Engineer: The target is the 3-hydroxyacyl-[acyl-carrier-protein] dehydratase from Euphyllophyta, and the binder is a 63-residue minibinder.
Target sequence: MAGHGWFPPFPAVMDINQIRDILPHRFPFLLVDRVIDYKPGEYAVGIKNVTINDNFFPGHFPERPIMPGVLMVEAMAQVGGLVMLQPEVGGSRENFFFAGIDKVRFRKPVIAGDTLIIRMTLIKLQKRFGIAKMEGKAYVGGDLVCEGEFLMATGSE
Starting binder sequence: SVEELLEELEEIKKEAEELDGDNDEFVESIDALMKLVRKFPDSPELRRLVRIMRLIFKDIKNR

Computed backbone of the complex, before any changes:
Amino acid sequence: MAGHGWFPPFPAVMDINQIRDILPHRFPFLLVDRVIDYKPGEYAVGIKNVTINDNFFPGHFPERPIMPGVLMVEAMAQVGGLVMLQPEVGGSRENFFFAGIDKVRFRKPVIAGDTLIIRMTLIKLQKRFGIAKMEGKAYVGGDLVCEGEFLMATGSE
Amino acid sequence: SVEELLEELEEIKKEAEELDGDNDEFVESIDALMKLVRKFPDSPELRRLVRIMRLIFKDIKNR
């Protein structure tokens, strides 16, 4: 092995049980499998393993299953939730949502067998309102596949 | 309700089909979400997914 150590490619900074303790999402729409880097209130890097058995593949190009963009954005929102749902940020665990989205680009299709690596970074926080502006970037194998600017809120509505 | 979510998605789909340009992938995304709404009608995440779809469409229209 030419100088390569046996590192897990995606170290579990937060496993699925810890994610479920923070995020309210459940089957079939909890999309974040693992957190591999995490600085609460600043950023999180999560992963989604895209498998052929994912429930969103029926009917998306008969010969070429492609992950729908809405699910990719939802996965990014869930990683963003891990940044926001902290005592220092505030907000409601049960109701966080996109309040706005700008400049979203789907750069490359995401297919079964891909590991989606999602970085969500807090840009600006309005603590009184539980509203955060975040930058989102998603990657497969080092290639940017999705990016955008997200206005996220925690609250009853 | 499931019916309200499906009606909203159908409205978005019709608007997307009327836009100039190739919106086939977006329209297929809507169809995929409609199938998920029917398959998992009790999932509380569905309303958020429909909202995300509307926000993506809004971003597309502004291009």
């Amino acid at each position: 092995m030419a100088g390569h150590g046996w590192f897990p490619p995606f170290p579990a900074v937060m496993d699925i049980n810890q994610i479920r303790d923070i995020l309210p999402h459940r089957f079939p729409f909890l999309l974040v499998d693992r957190v591999i880097d995490y600085k609460p209130g600043e950023y999180a890097v999560g992963i989604k393993n895209v498998t052929i058995n994912d429930n969103f593949f029926p009917g998306h190009f008969p010969e070429r299953p492609i992950m729908p963009g809405v699910l990719m954005v939802e996965a990014m929102a869930q990683v963003g939730g891990l940044v926001m749902l902290q005592p220092e940020v505030g907000g409601s665990r049960e109701n966080f949502f996109f309040a706005g989205i700008d400049k979203v680009r789907f750069r490359k299709p995401v297919i079964a067998g891909d590991t989606l690596i999602i970085r969500m970074t807090l840009i600006k926080l309005q603590k009184r309102f539980g509203i955060a502006k975040m930058e989102g970037k998603a990657y497969v194998g080092g290639d940017l596949v999705c990016e955008g600017e997200f206005l996220m809120a925690t609250g009853s509505e | 309700s499931v019916e309200e979510l499906l009606e909203e998605l159908e409205e978005i789909k019709k608007e997307a089909e009327e836009l100039d340009g190739d919106n086939d992938e977006f329209v297929e995304s809507i169809d995929a979400l409609m199938k998920l709404v029917r398959k998992f009608p009790d999932s509380p995440e569905l309303r958020r997914l429909v909202r995300i779809m509307r926000l993506i469409f809004k971003d597309i229209k502004n291009r």
All structures and binding effects discussed here are computed predictions; none has been measured. The first mutant carries Leu33Arg, in the binder's helix 2. What does the leucine touch, and what follows from the change?

Analyst: Leu33 only grazes the target's Val70. The mutation is predicted to be highly damaging, so the parent sequence stays. The model no longer places the binder dependably, leaving no new contacts to read. A likely reason is that a charged arginine suits the nonpolar surroundings of Val70 poorly.

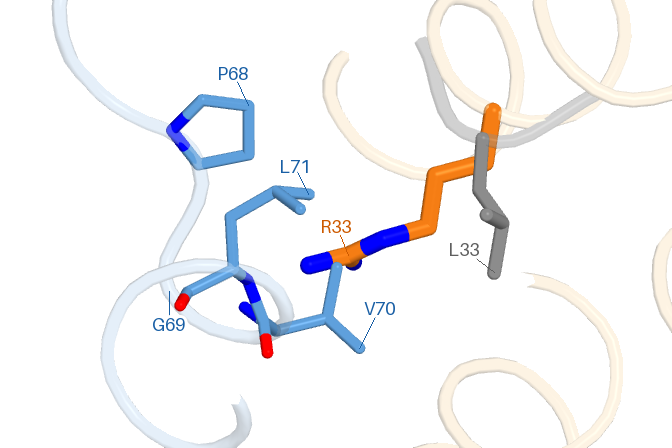
Leu33Arg laid onto the earlier design's pose, with the old side chain in gray, the new one in orange and the target's Pro68, Gly69, Val70 and Leu71 in blue. Here and below, any dashes link polar atoms that lie close in one sampled model; only those that persist from model to model count as bonds in the text.

Engineer: Next is Leu49Asn, in helix 3 of the binder. What does this leucine do in the parent sequence?

Analyst: It lies against the target's Phe29 and Glu74. Predicted binding is greatly reduced, and the parent sequence is kept. Again the binder has no reliable placement. Asparagine is smaller and polar, so it probably cannot replace leucine's greasy contact with Phe29.

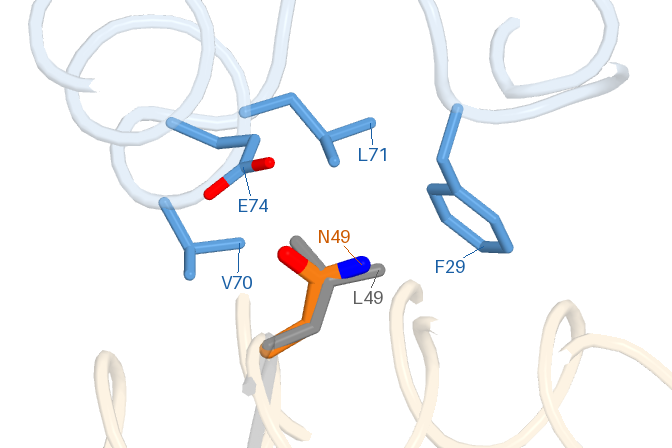
Leu49Asn, shown with the target's Phe29, Val70, Leu71 and Glu74.

Engineer: The third mutant combines two helix 3 mutations, Arg48Leu and Ile52Pro. What is at stake at each position?

Analyst: Arg48 hydrogen-bonds to the target's His25 and forms a salt bridge with its Glu74. Ile52 nestles among Val70, Val73, Glu74 and Phe98. Together the mutations are predicted to impair binding severely, so the parent sequence is unchanged. No trustworthy pose remains. Proline generally disrupts the middle of a helix, which may be the main problem, but the pair cannot be separated.

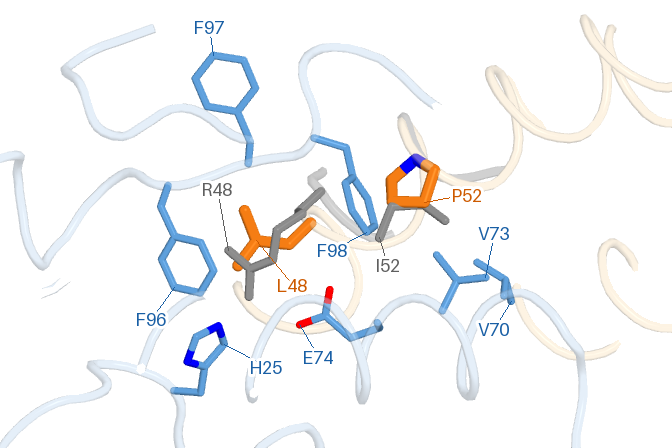
Arg48Leu and Ile52Pro laid onto the earlier design's pose, with the target's His25, Val70, Val73, Glu74 and Phe96 to Phe98.

Engineer: Now a loop mutation, Ser43Gly. Does the serine have a partner?

Analyst: Yes, it sits against the target's Phe29. The mutation is predicted to be tolerated, with no real change, and the parent sequence stays. Gly43 has no lasting contact of its own. Elsewhere, the binder's Leu36 loses Phe29, Phe40 loses Phe27, and Glu45 loses its hydrogen bond to the backbone of Arg26, while Lys35 gains Gly59. One inference is that so small a side chain as serine contributes little here.

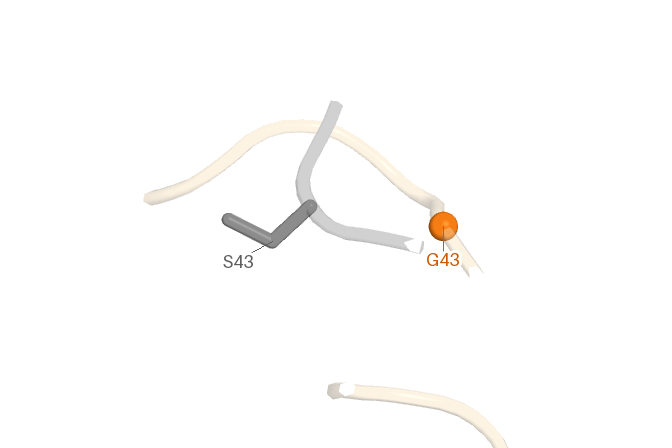
Ser43Gly, with the old binder laid onto the new pose; no target residue is close enough to be drawn.

Engineer: The next mutant pairs Leu36Phe in helix 2 with Glu45Lys in helix 3. What do the original residues contribute?

Analyst: Leu36 fits against the target's Phe29, Asn55 and Phe56. Glu45 touches His25 and Phe29, and its side chain hydrogen-bonds to the backbone of Arg26. The double mutant is a far poorer predicted binder than the parent sequence, which is retained. Phe36 loses Phe56; Lys45 keeps Phe29 and gains a salt bridge with the target's Glu157. The bulkier phenylalanine may fit less well, but neither mutation can be blamed alone.

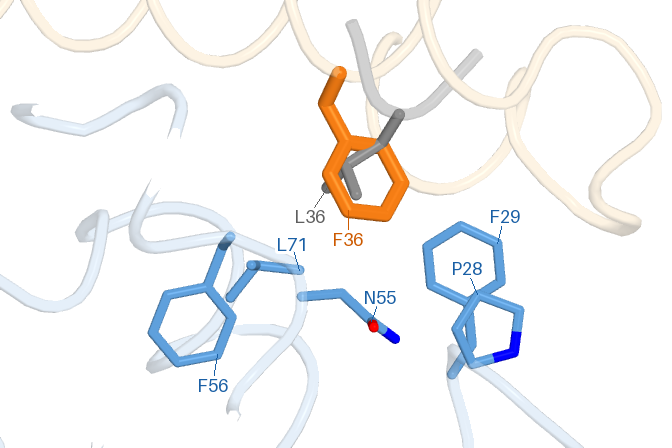
Leu36Phe, shown with the target's Pro28, Phe29, Asn55, Phe56 and Leu71.

Engineer: Position 36 changes again, this time as Leu36Tyr together with Glu25Arg, both in helix 2. What does Glu25 do beforehand?

Analyst: Glu25 has no steady contact with the target, while Leu36 has the three partners just described. Predicted binding is reduced, and the parent sequence stays. Yet Tyr36 keeps Phe29, Asn55 and Phe56 and adds Leu71, and Arg25 reaches Pro109. The contacts therefore do not explain the loss.

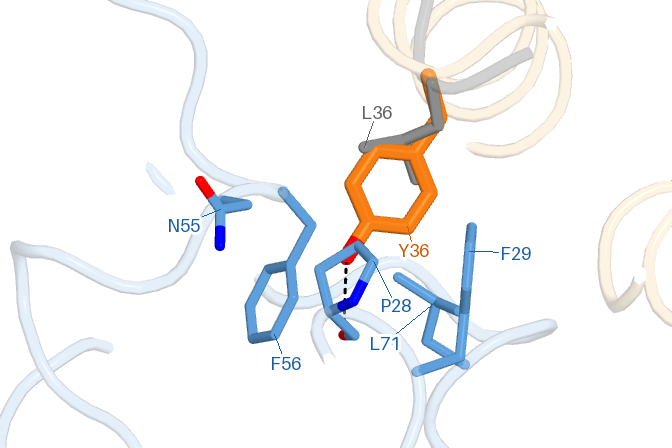
Leu36Tyr, shown with the target's Pro28, Phe29, Asn55, Phe56 and Leu71.

Engineer: What about Leu46Phe with Arg48Glu, both in helix 3?

Analyst: Leu46 rests against the target's Phe29; Arg48 has its hydrogen bond to His25 and its salt bridge with Glu74. Predicted binding is essentially unchanged, so the parent sequence is not replaced. Phe46 still meets Phe29. Glu48 keeps the hydrogen bond to His25 but now sits near the like-charged Glu74, and the binder's Arg51 loses its hydrogen bond to the backbone of Phe98. The retained nonpolar and polar contacts may offset the charge clash.

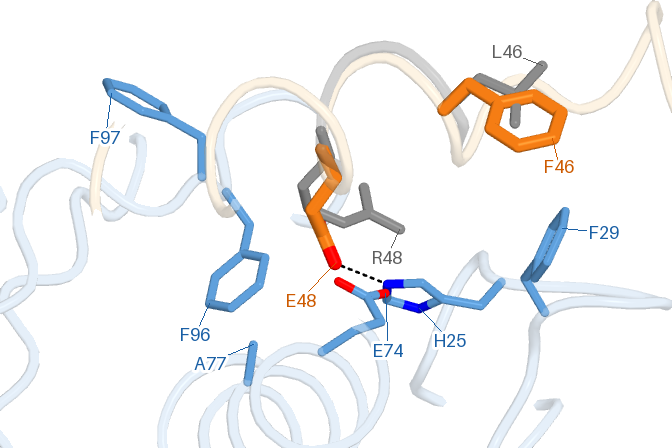
Leu46Phe and Arg48Glu, shown with the target's His25, Phe29, Glu74, Ala77, Phe96 and Phe97.

Engineer: Position 33 returns with Leu33Phe. The leucine has only its light touch on Val70, so does a larger ring matter?

Analyst: The modelled interaction gets neither stronger nor weaker to any meaningful degree, and the parent sequence stands. Phe33 touches Val70 just as lightly. Both side chains are nonpolar, which probably explains why this swap is accepted where arginine is not.

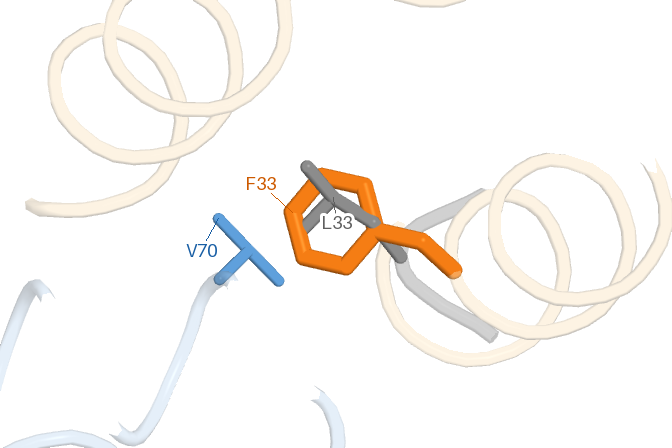
Leu33Phe, shown with the target's Val70.

Engineer: The next mutant has Ser29Ala in helix 2 and Arg48Met in helix 3. What does Ser29 reach?

Analyst: It has only light contact with the target's His60, Pro68 and Gly69, while Arg48 makes its polar contacts with His25 and Glu74. The pair is predicted to impair binding, leaving the parent sequence in place. Ala29 grazes only His60, and Met48 moves to Phe98. Losing arginine's polar contacts is a plausible cause, since methionine has no charge to offer, but Ser29Ala may share in the effect.

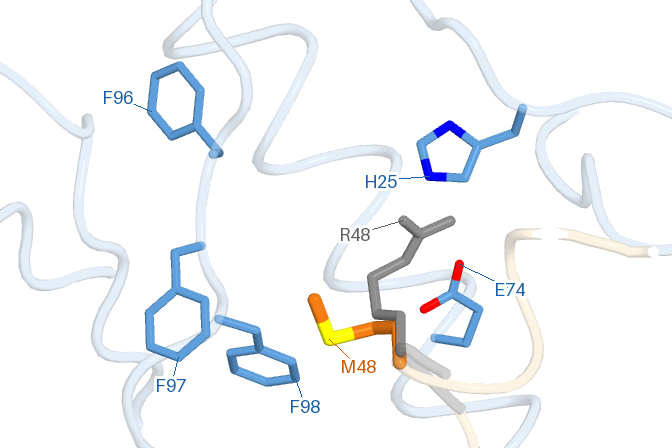
Arg48Met, shown with the target's His25, Glu74 and Phe96 to Phe98.

Engineer: Glu25Arg comes back, now with Ile56Asp in helix 3. What surrounds the isoleucine?

Analyst: Ile56 is buried against the target's Val70, Val73 and Phe106; Glu25 still has no steady partner. The combination is predicted to be severely damaging, and the parent sequence remains. The binder cannot be placed with confidence. A charged aspartate among such nonpolar residues is a likely cause, though the mutations are not tested apart.

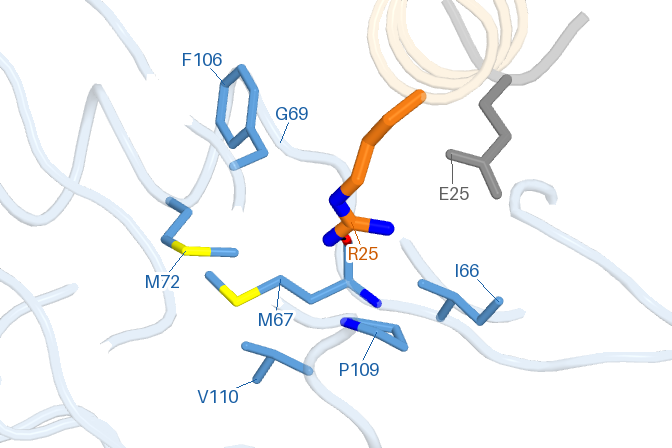
Glu25Arg, shown with the target's Ile66, Met67, Gly69, Met72, Phe106, Pro109 and Val110.

Engineer: Now Ser43Asp in the loop joins Leu49Lys in helix 3. Both original residues meet Phe29, correct?

Analyst: Yes, and Leu49 also touches the target's Glu74. This mutant is a far poorer predicted binder, so the parent sequence is kept. There is no dependable pose to interpret. Both mutations put charge beside the greasy Phe29, which may be the difficulty, but their shares are unknown.

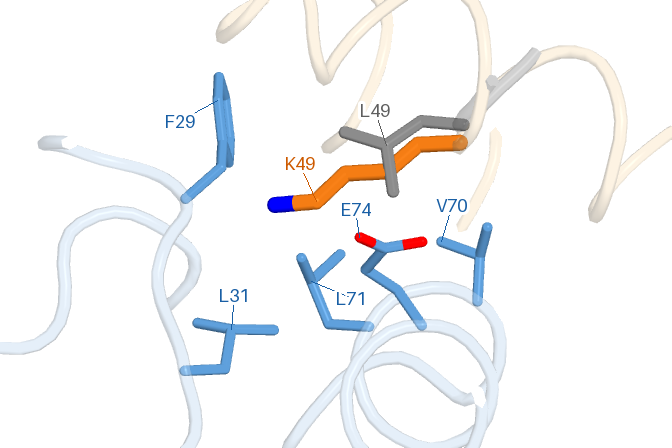
Leu49Lys laid onto the earlier design's pose, with the target's Phe29, Leu31, Val70, Leu71 and Glu74.

Engineer: Glu45Arg is tried alone. Does reversing the charge matter, given that Glu45 touches His25 and Phe29 and bonds to Arg26's backbone?

Analyst: The mutation is predicted to be tolerated, with about the same binding, and the parent sequence stays. Arg45 gives up the backbone hydrogen bond but lies against Pro24, His25 and Phe29. The binder's Phe40 loses Phe29, Arg48 loses its hydrogen bond to His25, and Asp59 gains Lys103. Arginine's long side chain probably preserves enough contact to compensate.

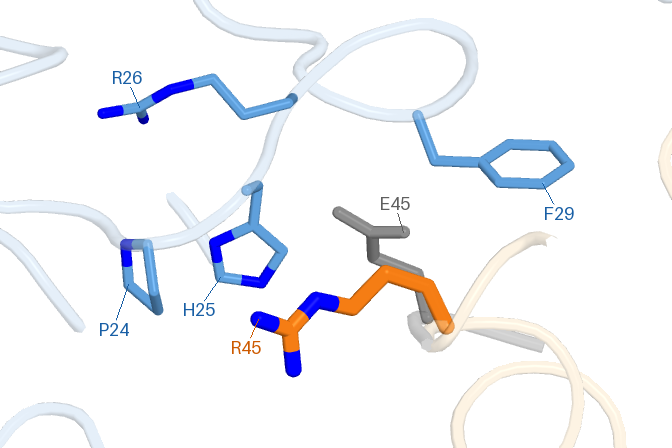
Glu45Arg, shown with the target's Pro24, His25, Arg26 and Phe29.

Engineer: Next come two tyrosines: Glu28Tyr in helix 2 and Asp59Tyr near the end of helix 3. What do the acidic residues do?

Analyst: Glu28 barely reaches the target's His60 and Phe61. Asp59 hydrogen-bonds to the backbone of Lys103 and Val104 and pairs with Arg105, but lies close to the like-charged Asp102. The double mutant is predicted to improve binding and becomes the new parent sequence. Tyr28 hydrogen-bonds to the backbone of Arg64 and Ile66 and covers Ile66 and Pro68; Tyr59 covers Asp102, Lys103 and Val104. Tyrosine can combine nonpolar contact with hydrogen bonding, and removing Asp59 also removes a charge clash. Which mutation matters more is unresolved.

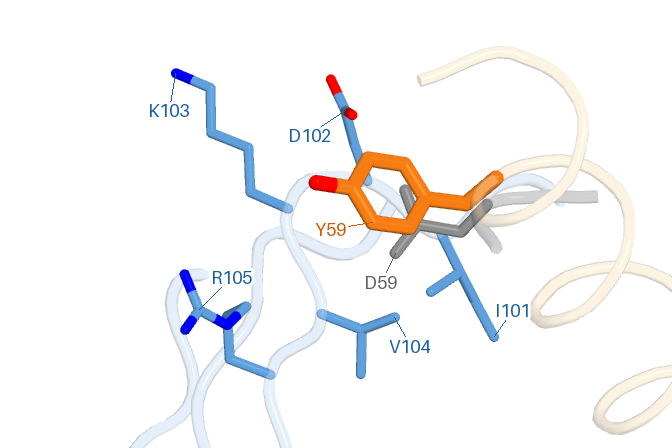
Asp59Tyr, shown with the target's Ile101, Asp102, Lys103, Val104 and Arg105.

Engineer: On that new parent sequence, the mutant is Glu25Asn plus Glu45Tyr. Has Glu25's role changed?

Analyst: It now forms a salt bridge with the target's Arg64. Glu45 still meets His25 and Phe29 and bonds to Arg26's backbone. Predicted binding is reduced, so the parent sequence does not change. Asn25 has no steady contact, while Tyr45 hydrogen-bonds to the backbone of Pro24 and stays on His25 and Phe29. The lost salt bridge may contribute, but the pair leaves this uncertain.

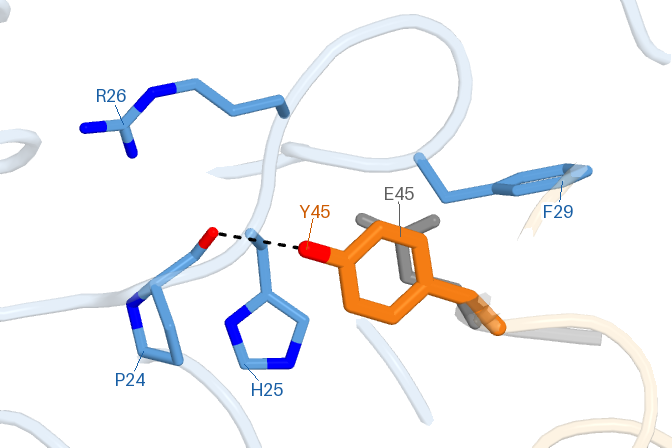
Glu45Tyr, shown with the target's Pro24, His25, Arg26 and Phe29.

Engineer: Phe40Trp swaps one aromatic residue for another in the loop. What does Phe40 touch?

Analyst: The target's Phe27, Pro28, Phe29 and Asn55. Tryptophan is predicted to impair binding, and the parent sequence stays. Trp40 keeps the first three but loses Asn55. Around it, the binder's Leu36 and Ser43 lose Phe29, and Glu45 loses His25. The larger ring system perhaps crowds this spot and disturbs its neighbors.

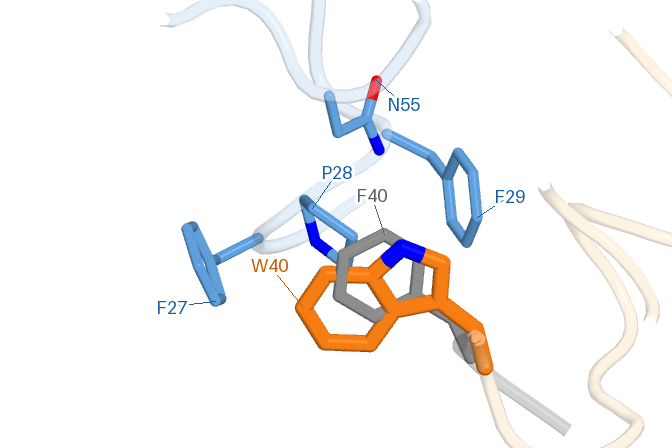
Phe40Trp, shown with the target's Phe27, Pro28, Phe29 and Asn55.

Engineer: Position 25 again, now as Glu25Tyr alone. It gives up the salt bridge with Arg64; what is the result?

Analyst: The mutation is predicted to be advantageous, and this mutant becomes the parent sequence. Tyr25 hydrogen-bonds to the backbone of the target's Met67 and Gly69 and lies against Pro68, Gly69 and Phe106. Its aromatic ring probably suits this largely nonpolar patch better than a charged glutamate does.

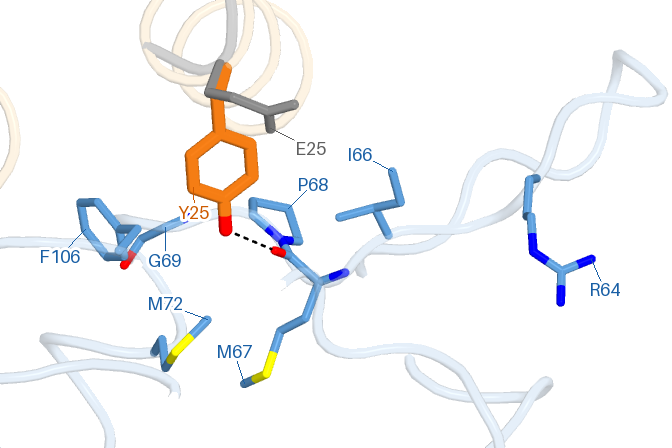
Glu25Tyr, shown with the target's Arg64, Ile66 to Gly69, Met72 and Phe106.

Engineer: Then Arg51Glu, in helix 3. What does the arginine hold?

Analyst: It touches the target's Phe97 and hydrogen-bonds to the backbone of Phe98. Predicted binding is about the same, so the parent sequence is retained. Glu51 makes no steady contact, while the binder's Arg48 gains a hydrogen bond to the backbone of Phe96. That gain may partly compensate, and Arg51 seems to contribute little.

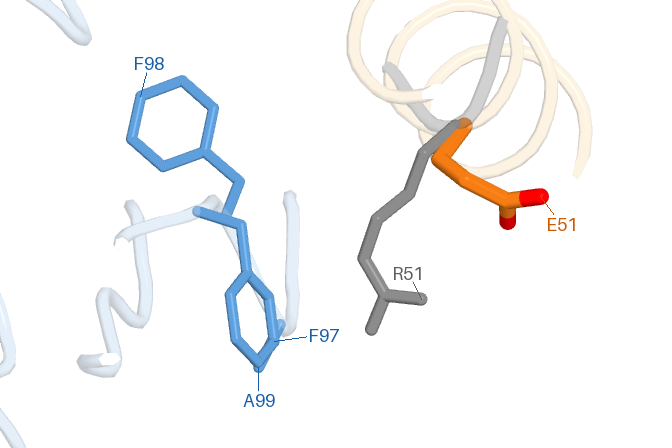
Arg51Glu, shown with the target's Phe97, Phe98 and Ala99.

Engineer: That is the last mutant. Which sequence is the best predicted binder?

Analyst: The parent sequence carrying Glu25Tyr, Glu28Tyr and Asp59Tyr.
Final binder sequence: SVEELLEELEEIKKEAEELDGDNDYFVYSIDALMKLVRKFPDSPELRRLVRIMRLIFKYIKNR

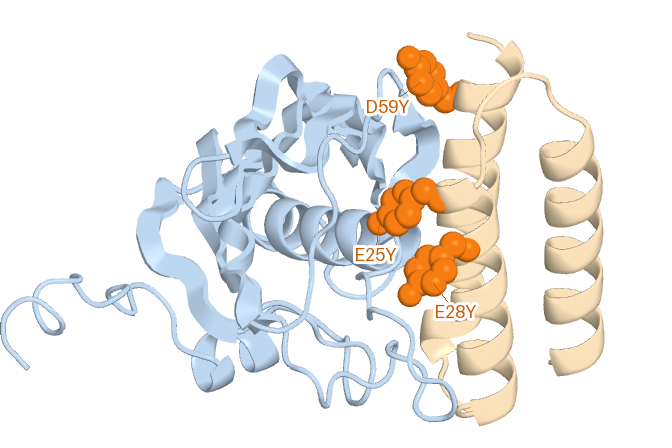
The whole final complex, with the target in pale blue, the binder in pale orange and the side chains that differ from the start as orange spheres.

Engineer: What does this target want from a binder?

Analyst: The predictions favor a nonpolar core on helices 2 and 3. Leu36, Leu49, Ile52 and Ile56 cover Phe29, the Val70 to Glu74 helix and Phe98. At position 49, both polar replacements tried are very damaging, although lysine comes with a second mutation. Position 33 accepts leucine or phenylalanine but not arginine. At 36, leucine is the safest choice, because both aromatic replacements appear in weaker mutants, each with a partner mutation. Proline at 52 and aspartate at 56 are best avoided, with the same caveat.

In the loop, phenylalanine at 40 is favored over tryptophan, while position 43 tolerates glycine.

Around the rim, tyrosine is favored. At 25 it helps on its own, by covering Pro68, Gly69 and Phe106 and bonding to the backbone; arginine and asparagine there occur only in weaker double mutants. Tyrosines at 28 and 59 help as a pair, reaching Ile66 and Pro68 on one side and Asp102 to Val104 on the other.

Other positions are more forgiving. Position 45 accepts glutamate or arginine, and 51 accepts arginine or glutamate. At 48, a side chain able to make polar contacts looks preferable to a nonpolar one, but every test there includes another mutation. The broad lesson is to keep charge and helix breakers out of the nonpolar core, and to use tyrosine at the rim where it can meet both nonpolar surface and exposed backbone.